A binder for this site on a glucose-6-phosphate dehydrogenase NAD-binding domain-containing protein, from unclassified Methylococcaceae, faced a mixed chemical surface. Nonpolar side chains on strands, helices and loops lay among charged groups, so a 91-residue minibinder had to cover greasy patches while leaving polar atoms access to water or a partner. All structures and binding effects described here were predicted by computation, with none measured experimentally.

Target sequence: MTTQKESFLPCDLIIYGGLGDLSRRKLIISLYRLENGHFLESDTRIIAVDRLEESNASFIKIAYKSLQEFLGAPIDEQIWTKFSARLSYQQMDLTRPEEYKVFNEITDSSKRVMVNYFAVAPFLFQHICQGLNHSGVLNNASRMVMEKPIGHGLSSSKEINNVVASVFNDDQVYRIDHYLQST

Starting binder sequence: MKKVLNHVQRIRASEEVAREIYKLIKSKANKLDKGIKRYLIMFLLDEEGGGEFEYMIVLELEVNSEEQLEEAEKLKKELDKRVKEILERNS

Structure prediction before any mutation:
């Protein structure tokens, strides 16, 4: 078979802080809208990570409630079926480096692009970067996505940039500054 | 050699226009040499009024030779031109 001309590497989107306000009010909504617009590749997975104990089924219910509350439009149930099939939840204490080893079991960075969305307070960035480095799952294709801080919430932007740079090259980091600036 | 290039488009458009741009990028990237690894990531950054949204479309290309690098750079320039044309036609 010679037909790999359309093959893009599949993506695992890891949302750190998956039960938090940013995820429920913005990220879940935005991702659902991308599904509705046919912008998500068929093999893309969405893995929410947070410290609270939740099952996959419970997280999926939380995501549906987030759409009911924040989408501002009727939920298309056919799109929801496709979207919810991408969702899973992994409980993790982000401050414990050994817990990041679970990614060796639930992802495959040799065959899939790992995209790490930091939907958490900046003090956790150092912990997540150290944990990901400890786990050994990152490679040159791995990516980090972070939102720019608003106001004076950043206690040491230089220190955070240094921690990020020790794990991710500049071309692996996407900074998003519009999610929090829009209404 | 092994080098990763990215091509990033931040656009403000209707969903329909953004889909046209997304399909263009996929179509052109699918014609690249099969030795060039690629992935495409789409973010919805902002929901504007009037049926418009802000998107970030990221195409990543891993090249392993000068020939592949030249091919990838040519594609990036073509995409910049074509995306601009689509946005202007729909403004």
């Amino acid at each position: 078979m010679t037909t790999q001309k359309e093959s893009f590497l599949p993506c695992d989107l890891i949302i750190y802080g998956g039960l938090g306000d940013l995820s429920r009010r913005k990220l879940i909504i935005s991702l659902y809208r991308l599904e509705n617009g046919h912008f998500l590749e068929s093999d893309t997975r969405i893995i929410a990570v947070d410290r609270l104990e939740e099952s996959n089924a419970s997280f999926i219910k939380i995501a549906y409630k987030s759409l009911q509350e924040f989408l501002g439009a009727p939920i298309d149930e056919q799109i929801w079926t496709k979207f919810s099939a991408r969702l899973s939840y992994q409980q993790m204490d982000l401050t414990r480096p050994e817990e990041y080893k679970v990614f060796n079991e639930i992802t495959d960075s040799s065959k899939r692009v790992m995209v790490n969305y930091f939907a958490v307070a900046p003090f956790l960035f150092q912990h997540i970067c150290q944990g990901l480095n400890h786990s050994g799952v990152l490679n040159n294709a791995s990516r980090m996505v972070m939102e720019k801080p608003i106001g004076h919430g950043l206690s040491s932007s230089k220190e955070i940039n240094n921690v990020v740079a020790s794990v991710f090259n500049d071309d692996q980091v996407y900074r998003i500054d519009h999610y929090l600036q829009s209404t | 050699m092994k080098k990763v290039l990215n091509h990033v488009q931040r656009i403000r458009a209707s969903e329909e226009v953004a889909r046209e741009i997304y399909k263009l990028i996929k179509s052109k990237a699918n014609k690249l040499d099969k030795g060039i690894k690629r992935y495409l990531i789409m973010f919805l950054l902002d929901e504007e009024g009037g049926g418009e949204f802000e998107y970030m479309i990221v195409l990543e290309l891993e090249v392993n030779s000068e020939e592949q690098l030249e091919e990838a750079e040519k594609l990036k320039k073509e995409l910049d031109k074509r995306v601009k044309e689509i946005l202007e036609r729909n403004s």

Each mutant was built from and compared with the current lead, the best design up to that point.

## Mutant 1: L40I

Binder L40, on the second strand, rested against target F8. With L40I, the modelled interaction got stronger, and this mutant became the current lead. Isoleucine kept the F8 contact and also reached target E41, while binder F43 gained packing against target Y117. Side chains branched at the beta carbon favor strands, which may have helped seat this segment.

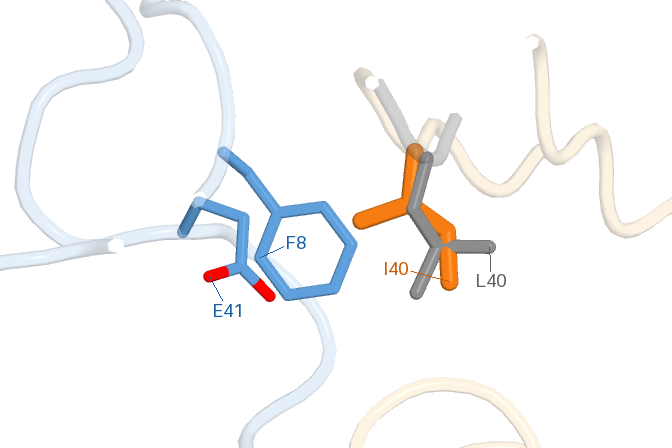
The L40I edit is shown near target F8 and E41, with the old side chain gray, the new one orange and target residues blue. Dashes in these pictures mark polar contacts in a single prediction; only those that persist from model to model count as bonds in the text.

## Mutant 2: Y39W/E54R

Before Y39W/E54R, binder Y39 on the second strand touched target L9 and V113 and hydrogen-bonded to R143; binder E54, on the third, had no steady partner. The pair strengthened the modelled interaction and was carried forward. Tryptophan gave up the hydrogen bond but additionally covered target C11 and A141. Binder R54 bonded to the backbone of target D177, and binder N6 to target Y174. Either broader packing or the new hydrogen bonds could have been responsible.

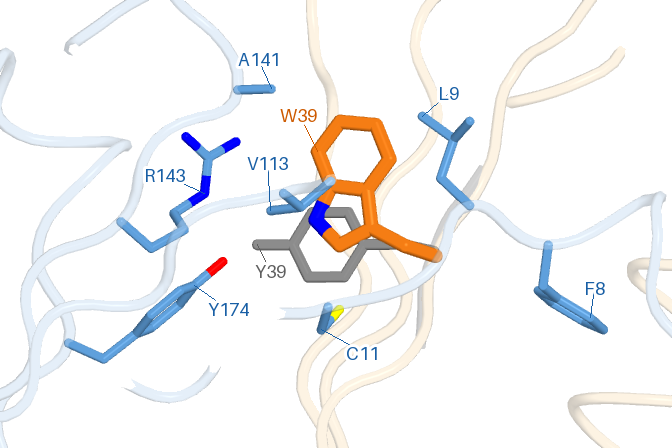
Y39W is shown among target F8, L9, C11, V113, A141, R143 and Y174.

## Mutant 3: V4I/L44V/E47D

V4I/L44V/E47D altered the first two strands. Binder V4 had grazed target N140, R143 and D171, L44 had lain against target S30, R33 and L34, and E47 had formed a salt bridge with target R33. The modelled interaction was about the same, so the current lead stayed. I4 packed against target N140 and A141, whereas V44 lost R33 and a backbone hydrogen bond to S30, and D47 lost the bridge. Gains and losses may have cancelled.

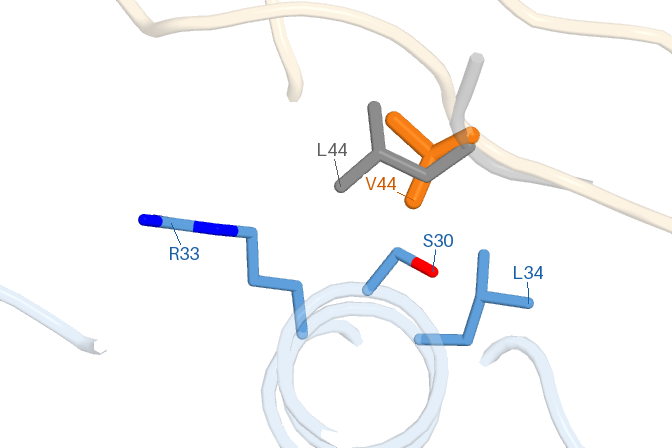
L44V is shown beside target S30, R33 and L34.

## Mutant 4: V4Y/W39Y/R54Y

V4Y/W39Y/R54Y replaced the binder's loosely engaged V4, the W39 covering target L9, C11, V113 and A141, and the R54 bonded to target D177. Little changed in the strength of the modelled interaction, and the edits were dropped. Y39 retained target L9 and V113, Y54 only brushed D177, and Y4 settled against N140 and A141. Packing at binder position 4 possibly offset the losses.

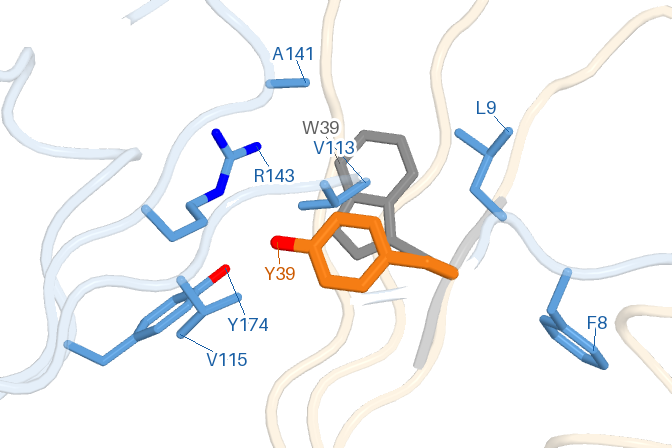
W39Y is shown with target F8, L9, V113, V115, A141, R143 and Y174.

## Mutant 5: W39L/I40Y

W39L/I40Y changed binder neighbors: W39 on the patch around target L9 and V113, and I40 against target F8 and E41. The modelled interaction got weaker, and the current lead was retained. The binder shifted, leaving L39 with only target V113 and Y40 with only target F8. Leucine may have underfilled its patch, or tyrosine may have been too bulky next door.

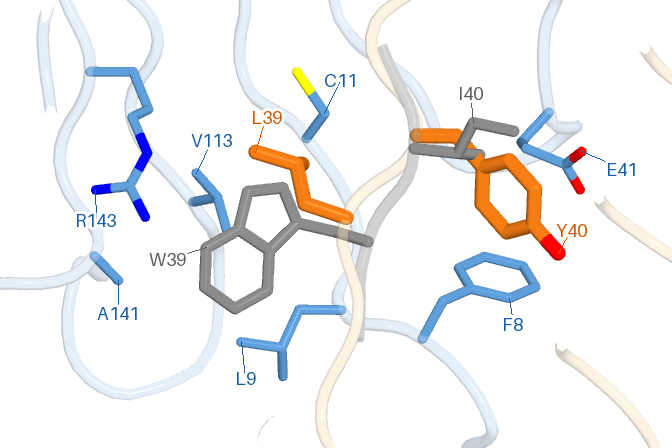
W39L/I40Y is shown with target F8, L9, C11, E41, V113, A141 and R143.

## Mutant 6: E52I

E52I replaced a third-strand binder glutamate that had no lasting target contact. It left the modelled interaction essentially unchanged and was not kept. Isoleucine found no partner either, suggesting that added hydrophobicity offered little without a surface to bury it against.

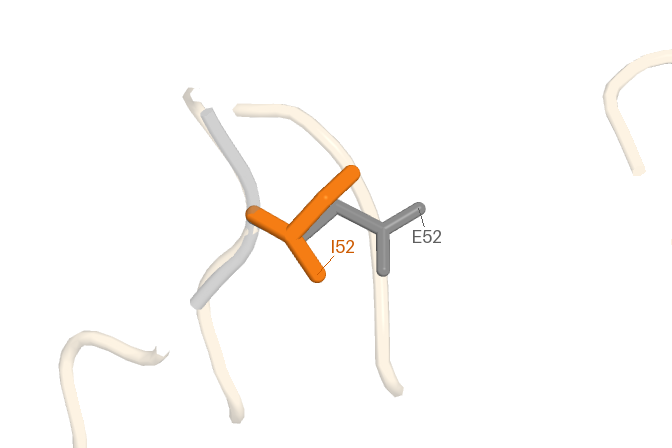
E52I is shown with no target residue near enough to draw.

## Mutant 7: K2Y/W39I/L45Q

K2Y/W39I/L45Q involved the binder's unengaged loop residue K2, W39 on target L9, C11, V113 and A141, and L45 on target I176. A weaker modelled interaction resulted, and the mutant was set aside. Y2 skimmed target N140, I39 held only L9 and V113, and Q45 still met I176. Binder I41 also lost target V115. Removing the aromatic ring was a plausible cause, as was placing a polar amide against a nonpolar partner.

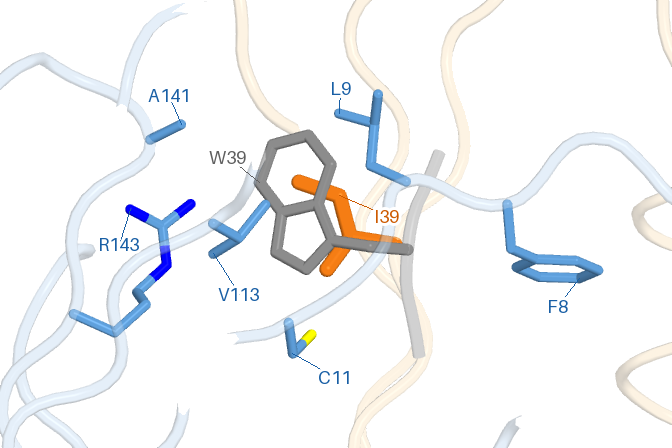
W39I is shown among target F8, L9, C11, V113, A141 and R143.

## Mutant 8: N6K

Binder N6, on the first strand, hydrogen-bonded to target Y174. After N6K the modelled interaction held about level, and asparagine stayed in the current lead. Lysine lay along target D171 and Y174 and bonded to the D171 backbone, while binder N30 lost its bond to target S7. This looked like an even exchange of polar contacts.

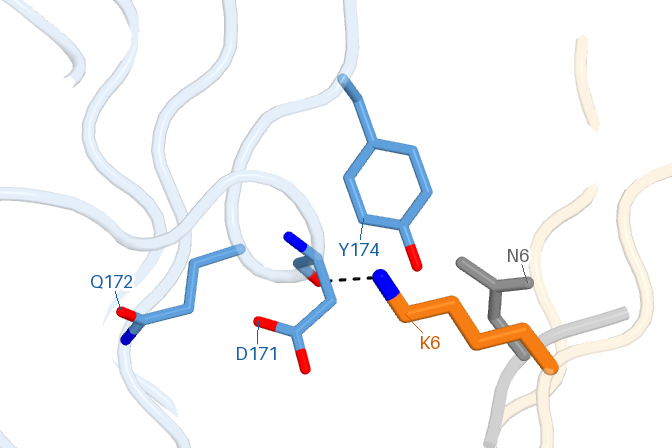
N6K is shown near target D171, Q172 and Y174.

## Mutant 9: A18V/Y22H/E62T

A18V/Y22H/E62T edited the binder's first helix and third strand. A18 and Y22 had both touched target F39, with Y22 also hydrogen-bonding to its backbone and to target E41; E62 had no regular contact. The modelled interaction grew neither clearly stronger nor weaker, and nothing was carried forward. V18 and H22 still met target F39, but the tyrosine's hydrogen bonds vanished and T62 remained free. Those bonds perhaps offered little advantage over bonds to water.

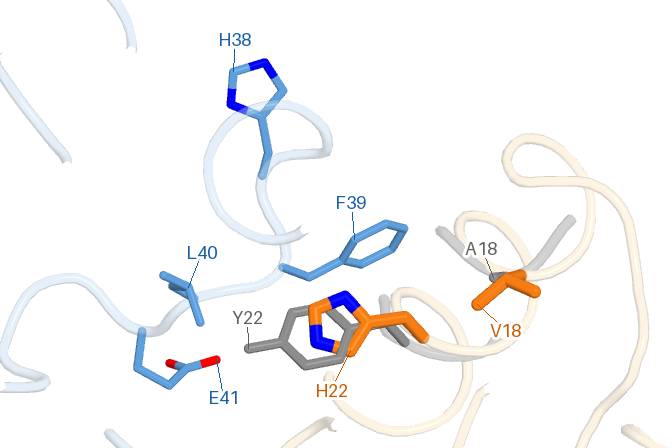
Y22H and A18V are shown beside target H38, F39, L40 and E41.

## Mutant 10: R19S

R19S shortened a binder helix residue that had bonded to the backbone of target G37 and leaned on F39. With the modelled interaction much as before, the current lead stood. Serine kept the F39 contact without the hydrogen bond, and binder E15 picked up target G37, so the long arginine appeared dispensable.

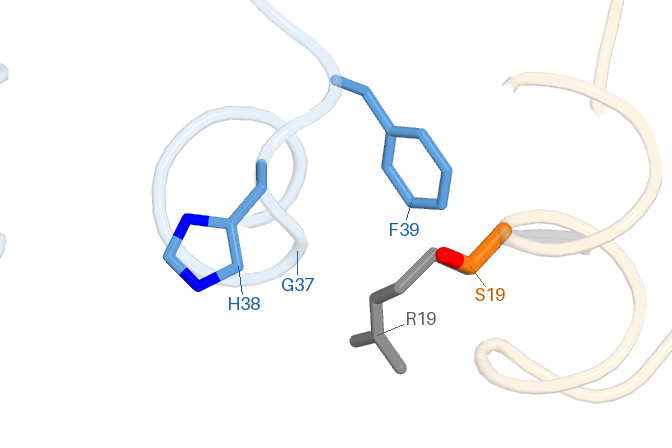
R19S is shown with target G37, H38 and F39.

## Mutant 11: R10K/L45I/E60D

In R10K/L45I/E60D, the outgoing binder R10 had bonded to the backbone of target R175, and L45 had touched target I176. Binder E60 had packed and paired its charge with target R143 while hydrogen-bonding to Y174. The modelled interaction stayed comparable, and the edits were not adopted. The replacements preserved all those partners, probably because each kept the chemical class of its predecessor.

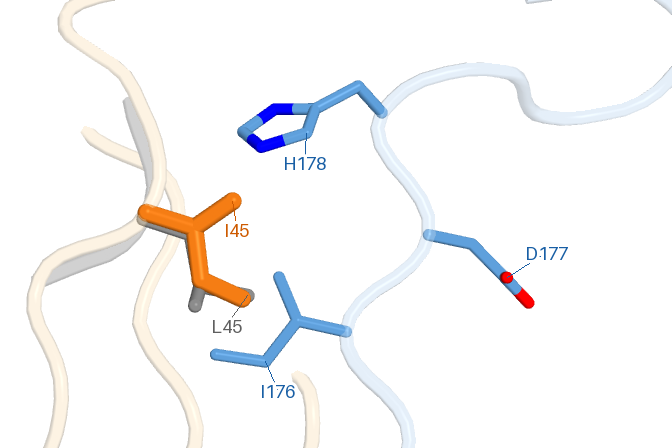
L45I is shown near target I176, D177 and H178.

## Mutant 12: W39F/L44D

W39F/L44D replaced binder W39, on target L9, C11, V113 and A141, and binder L44, on target S30, R33 and L34. No clear change in the modelled interaction followed, so the current lead remained. Phenylalanine covered a similar patch, trading target A141 for V115, which suggested that a smaller ring could suffice. D44 formed a salt bridge with target R33 as binder E47 lost its own, apparently just relocating the charge pair.

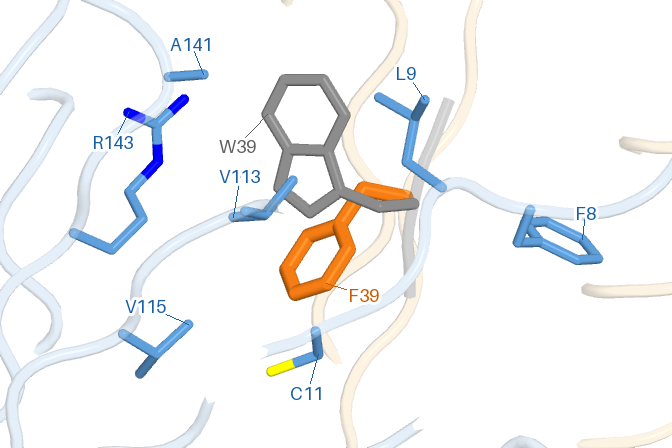
W39F is shown among target F8, L9, C11, V113, V115, A141 and R143.

## Mutant 13: L44Y

L44Y put a ring where binder leucine had met target S30, R33 and L34. The modelled interaction was of similar strength, and leucine was retained. Tyrosine preserved those contacts and hydrogen-bonded to target R33, but binder E47 lost its bridge to R33, R10 its bond to target R175, and F43 its contact with target Y117. These losses may have absorbed any local benefit.

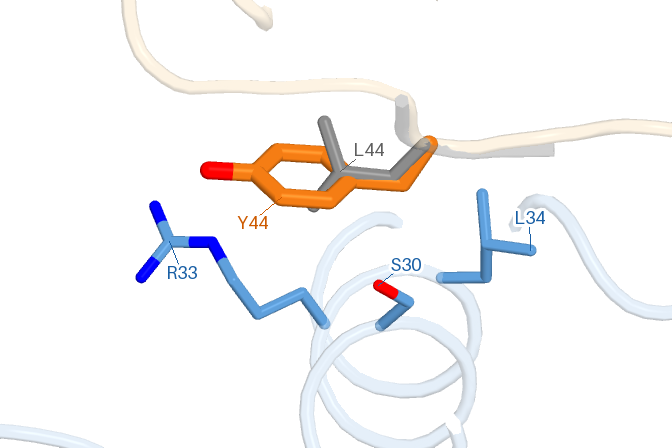
L44Y is shown against target S30, R33 and L34.

## Mutant 14: M42V/E48M/E60L

Before M42V/E48M/E60L, binder M42 touched target L34 and F39, and E48, also on the second strand, lacked a steady partner. Third-strand E60 made polar contacts with target R143 and Y174. The modelled interaction became stronger, and all three edits entered the current lead.

V42 kept the methionine's partners, M48 reached target Y179, and L60 packed against target V113 and R143. Binder V4 also settled onto target N140 and A141, and binder N6 bonded to the backbone of target D171. Burying a carboxylate carries a desolvation cost, so nonpolar packing may have outweighed the lost salt bridge, though no edit could be credited individually.

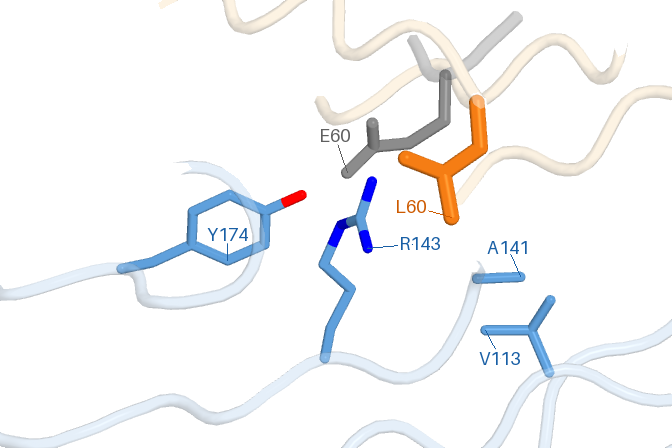
E60L is shown with target V113, A141, R143 and Y174.

## Mutant 15: W39D/D46V/E47T

W39D/D46V/E47T altered the binder's second strand. W39 had covered target L9, P10, C11 and V113 and bonded to the K111 backbone. D46 had formed a salt bridge with target K26 and engaged Y179, while E47 had grazed target R33 and T183. The modelled interaction got far weaker, and the mutant was discarded. No reliable bound arrangement emerged, so new contacts could not be assigned. A charge on the nonpolar patch was a likely liability, although losing the D46 contacts could also have mattered.

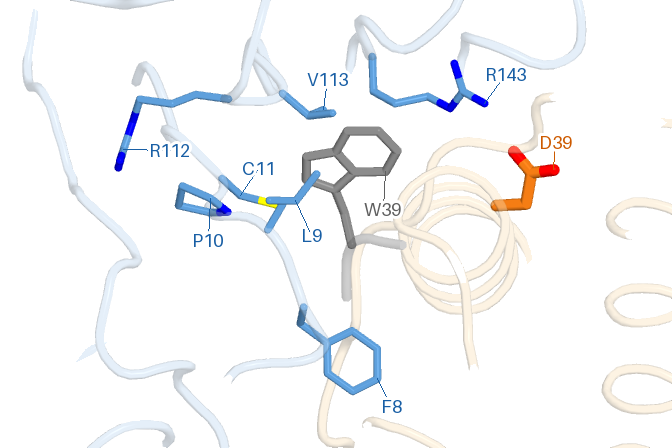
W39D, overlaid on the earlier design's pose, is shown with target F8, L9, P10, C11, R112, V113 and R143.

## Mutant 16: V8M

V8M lengthened a first-strand binder residue resting on target Y174. This made no appreciable difference to the modelled interaction, and valine stayed. Methionine met the same ring while binder I41 lost target C11; the extra length seemingly found nothing more to cover.

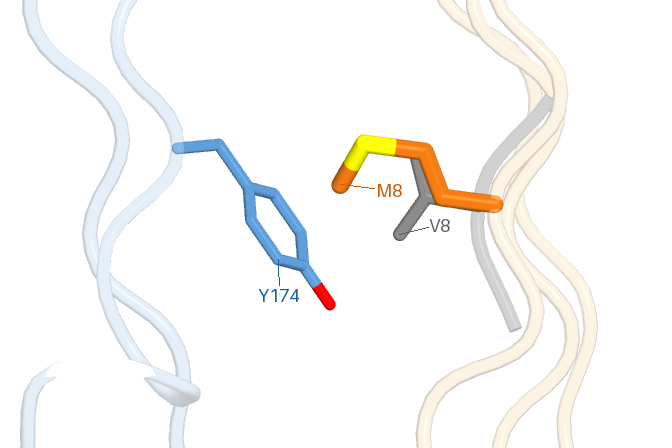
V8M is shown beside target Y174.

## Mutant 17: I40V/F53N/L59I

I40V/F53N/L59I replaced binder I40, against target F8 and E41, along with F53 and L59, which only brushed target R33 and F8 respectively. The modelled interaction remained about as strong, leaving the current lead in place. V40 kept both partners, consistent with beta branching suiting that position. N53 stayed marginal and I59 had no steady contact, so these positions probably contributed little.

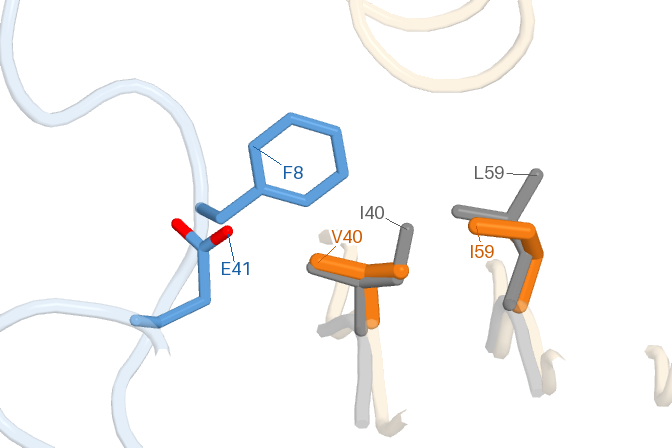
I40V and L59I are shown near target F8 and E41.

## What the predictions favored

The best design overall was mutant 14, carrying Y39W/L40I/M42V/E48M/E54R/E60L relative to the start, and its modelled interaction was far stronger than the starting binder's.

Final binder sequence: MKKVLNHVQRIRASEEVAREIYKLIKSKANKLDKGIKRWIIVFLLDEMGGGEFRYMIVLLLEVNSEEQLEEAEKLKKELDKRVKEILERNS

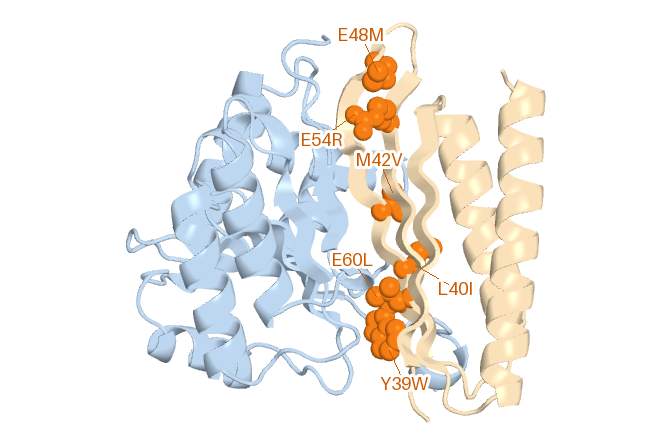
The final complex is shown with the target pale blue, the binder pale orange and side chains that differ from the start as orange spheres.

The predictions favored a largely nonpolar second strand as the core of the interface. Binder position 39 appeared to need an aromatic ring over target L9 and V113, with tryptophan, phenylalanine and tyrosine all accommodated, although it was never edited alone. Position 40 suited a beta-branched residue against target F8 and E41, and L40I was the only gain isolated to one edit. Binder I41, F43 and L45 extended the packing across the target's strands, and V42, M48 and L60 were favored as a group.

Around this core, the binder's first helix covered target F8 and F39, its V8, M56 and V58 met target Y174, and its D46 paired with target K26. Binder positions 6, 19, 44 and 52 tolerated changes of chemistry without predicted gain. The predictions weighed against combinations that put an aliphatic residue or, especially, aspartate at binder position 39. Tyrosine at 40, glutamine at 45 and removal of D46 accompanied those edits, and so also warranted caution.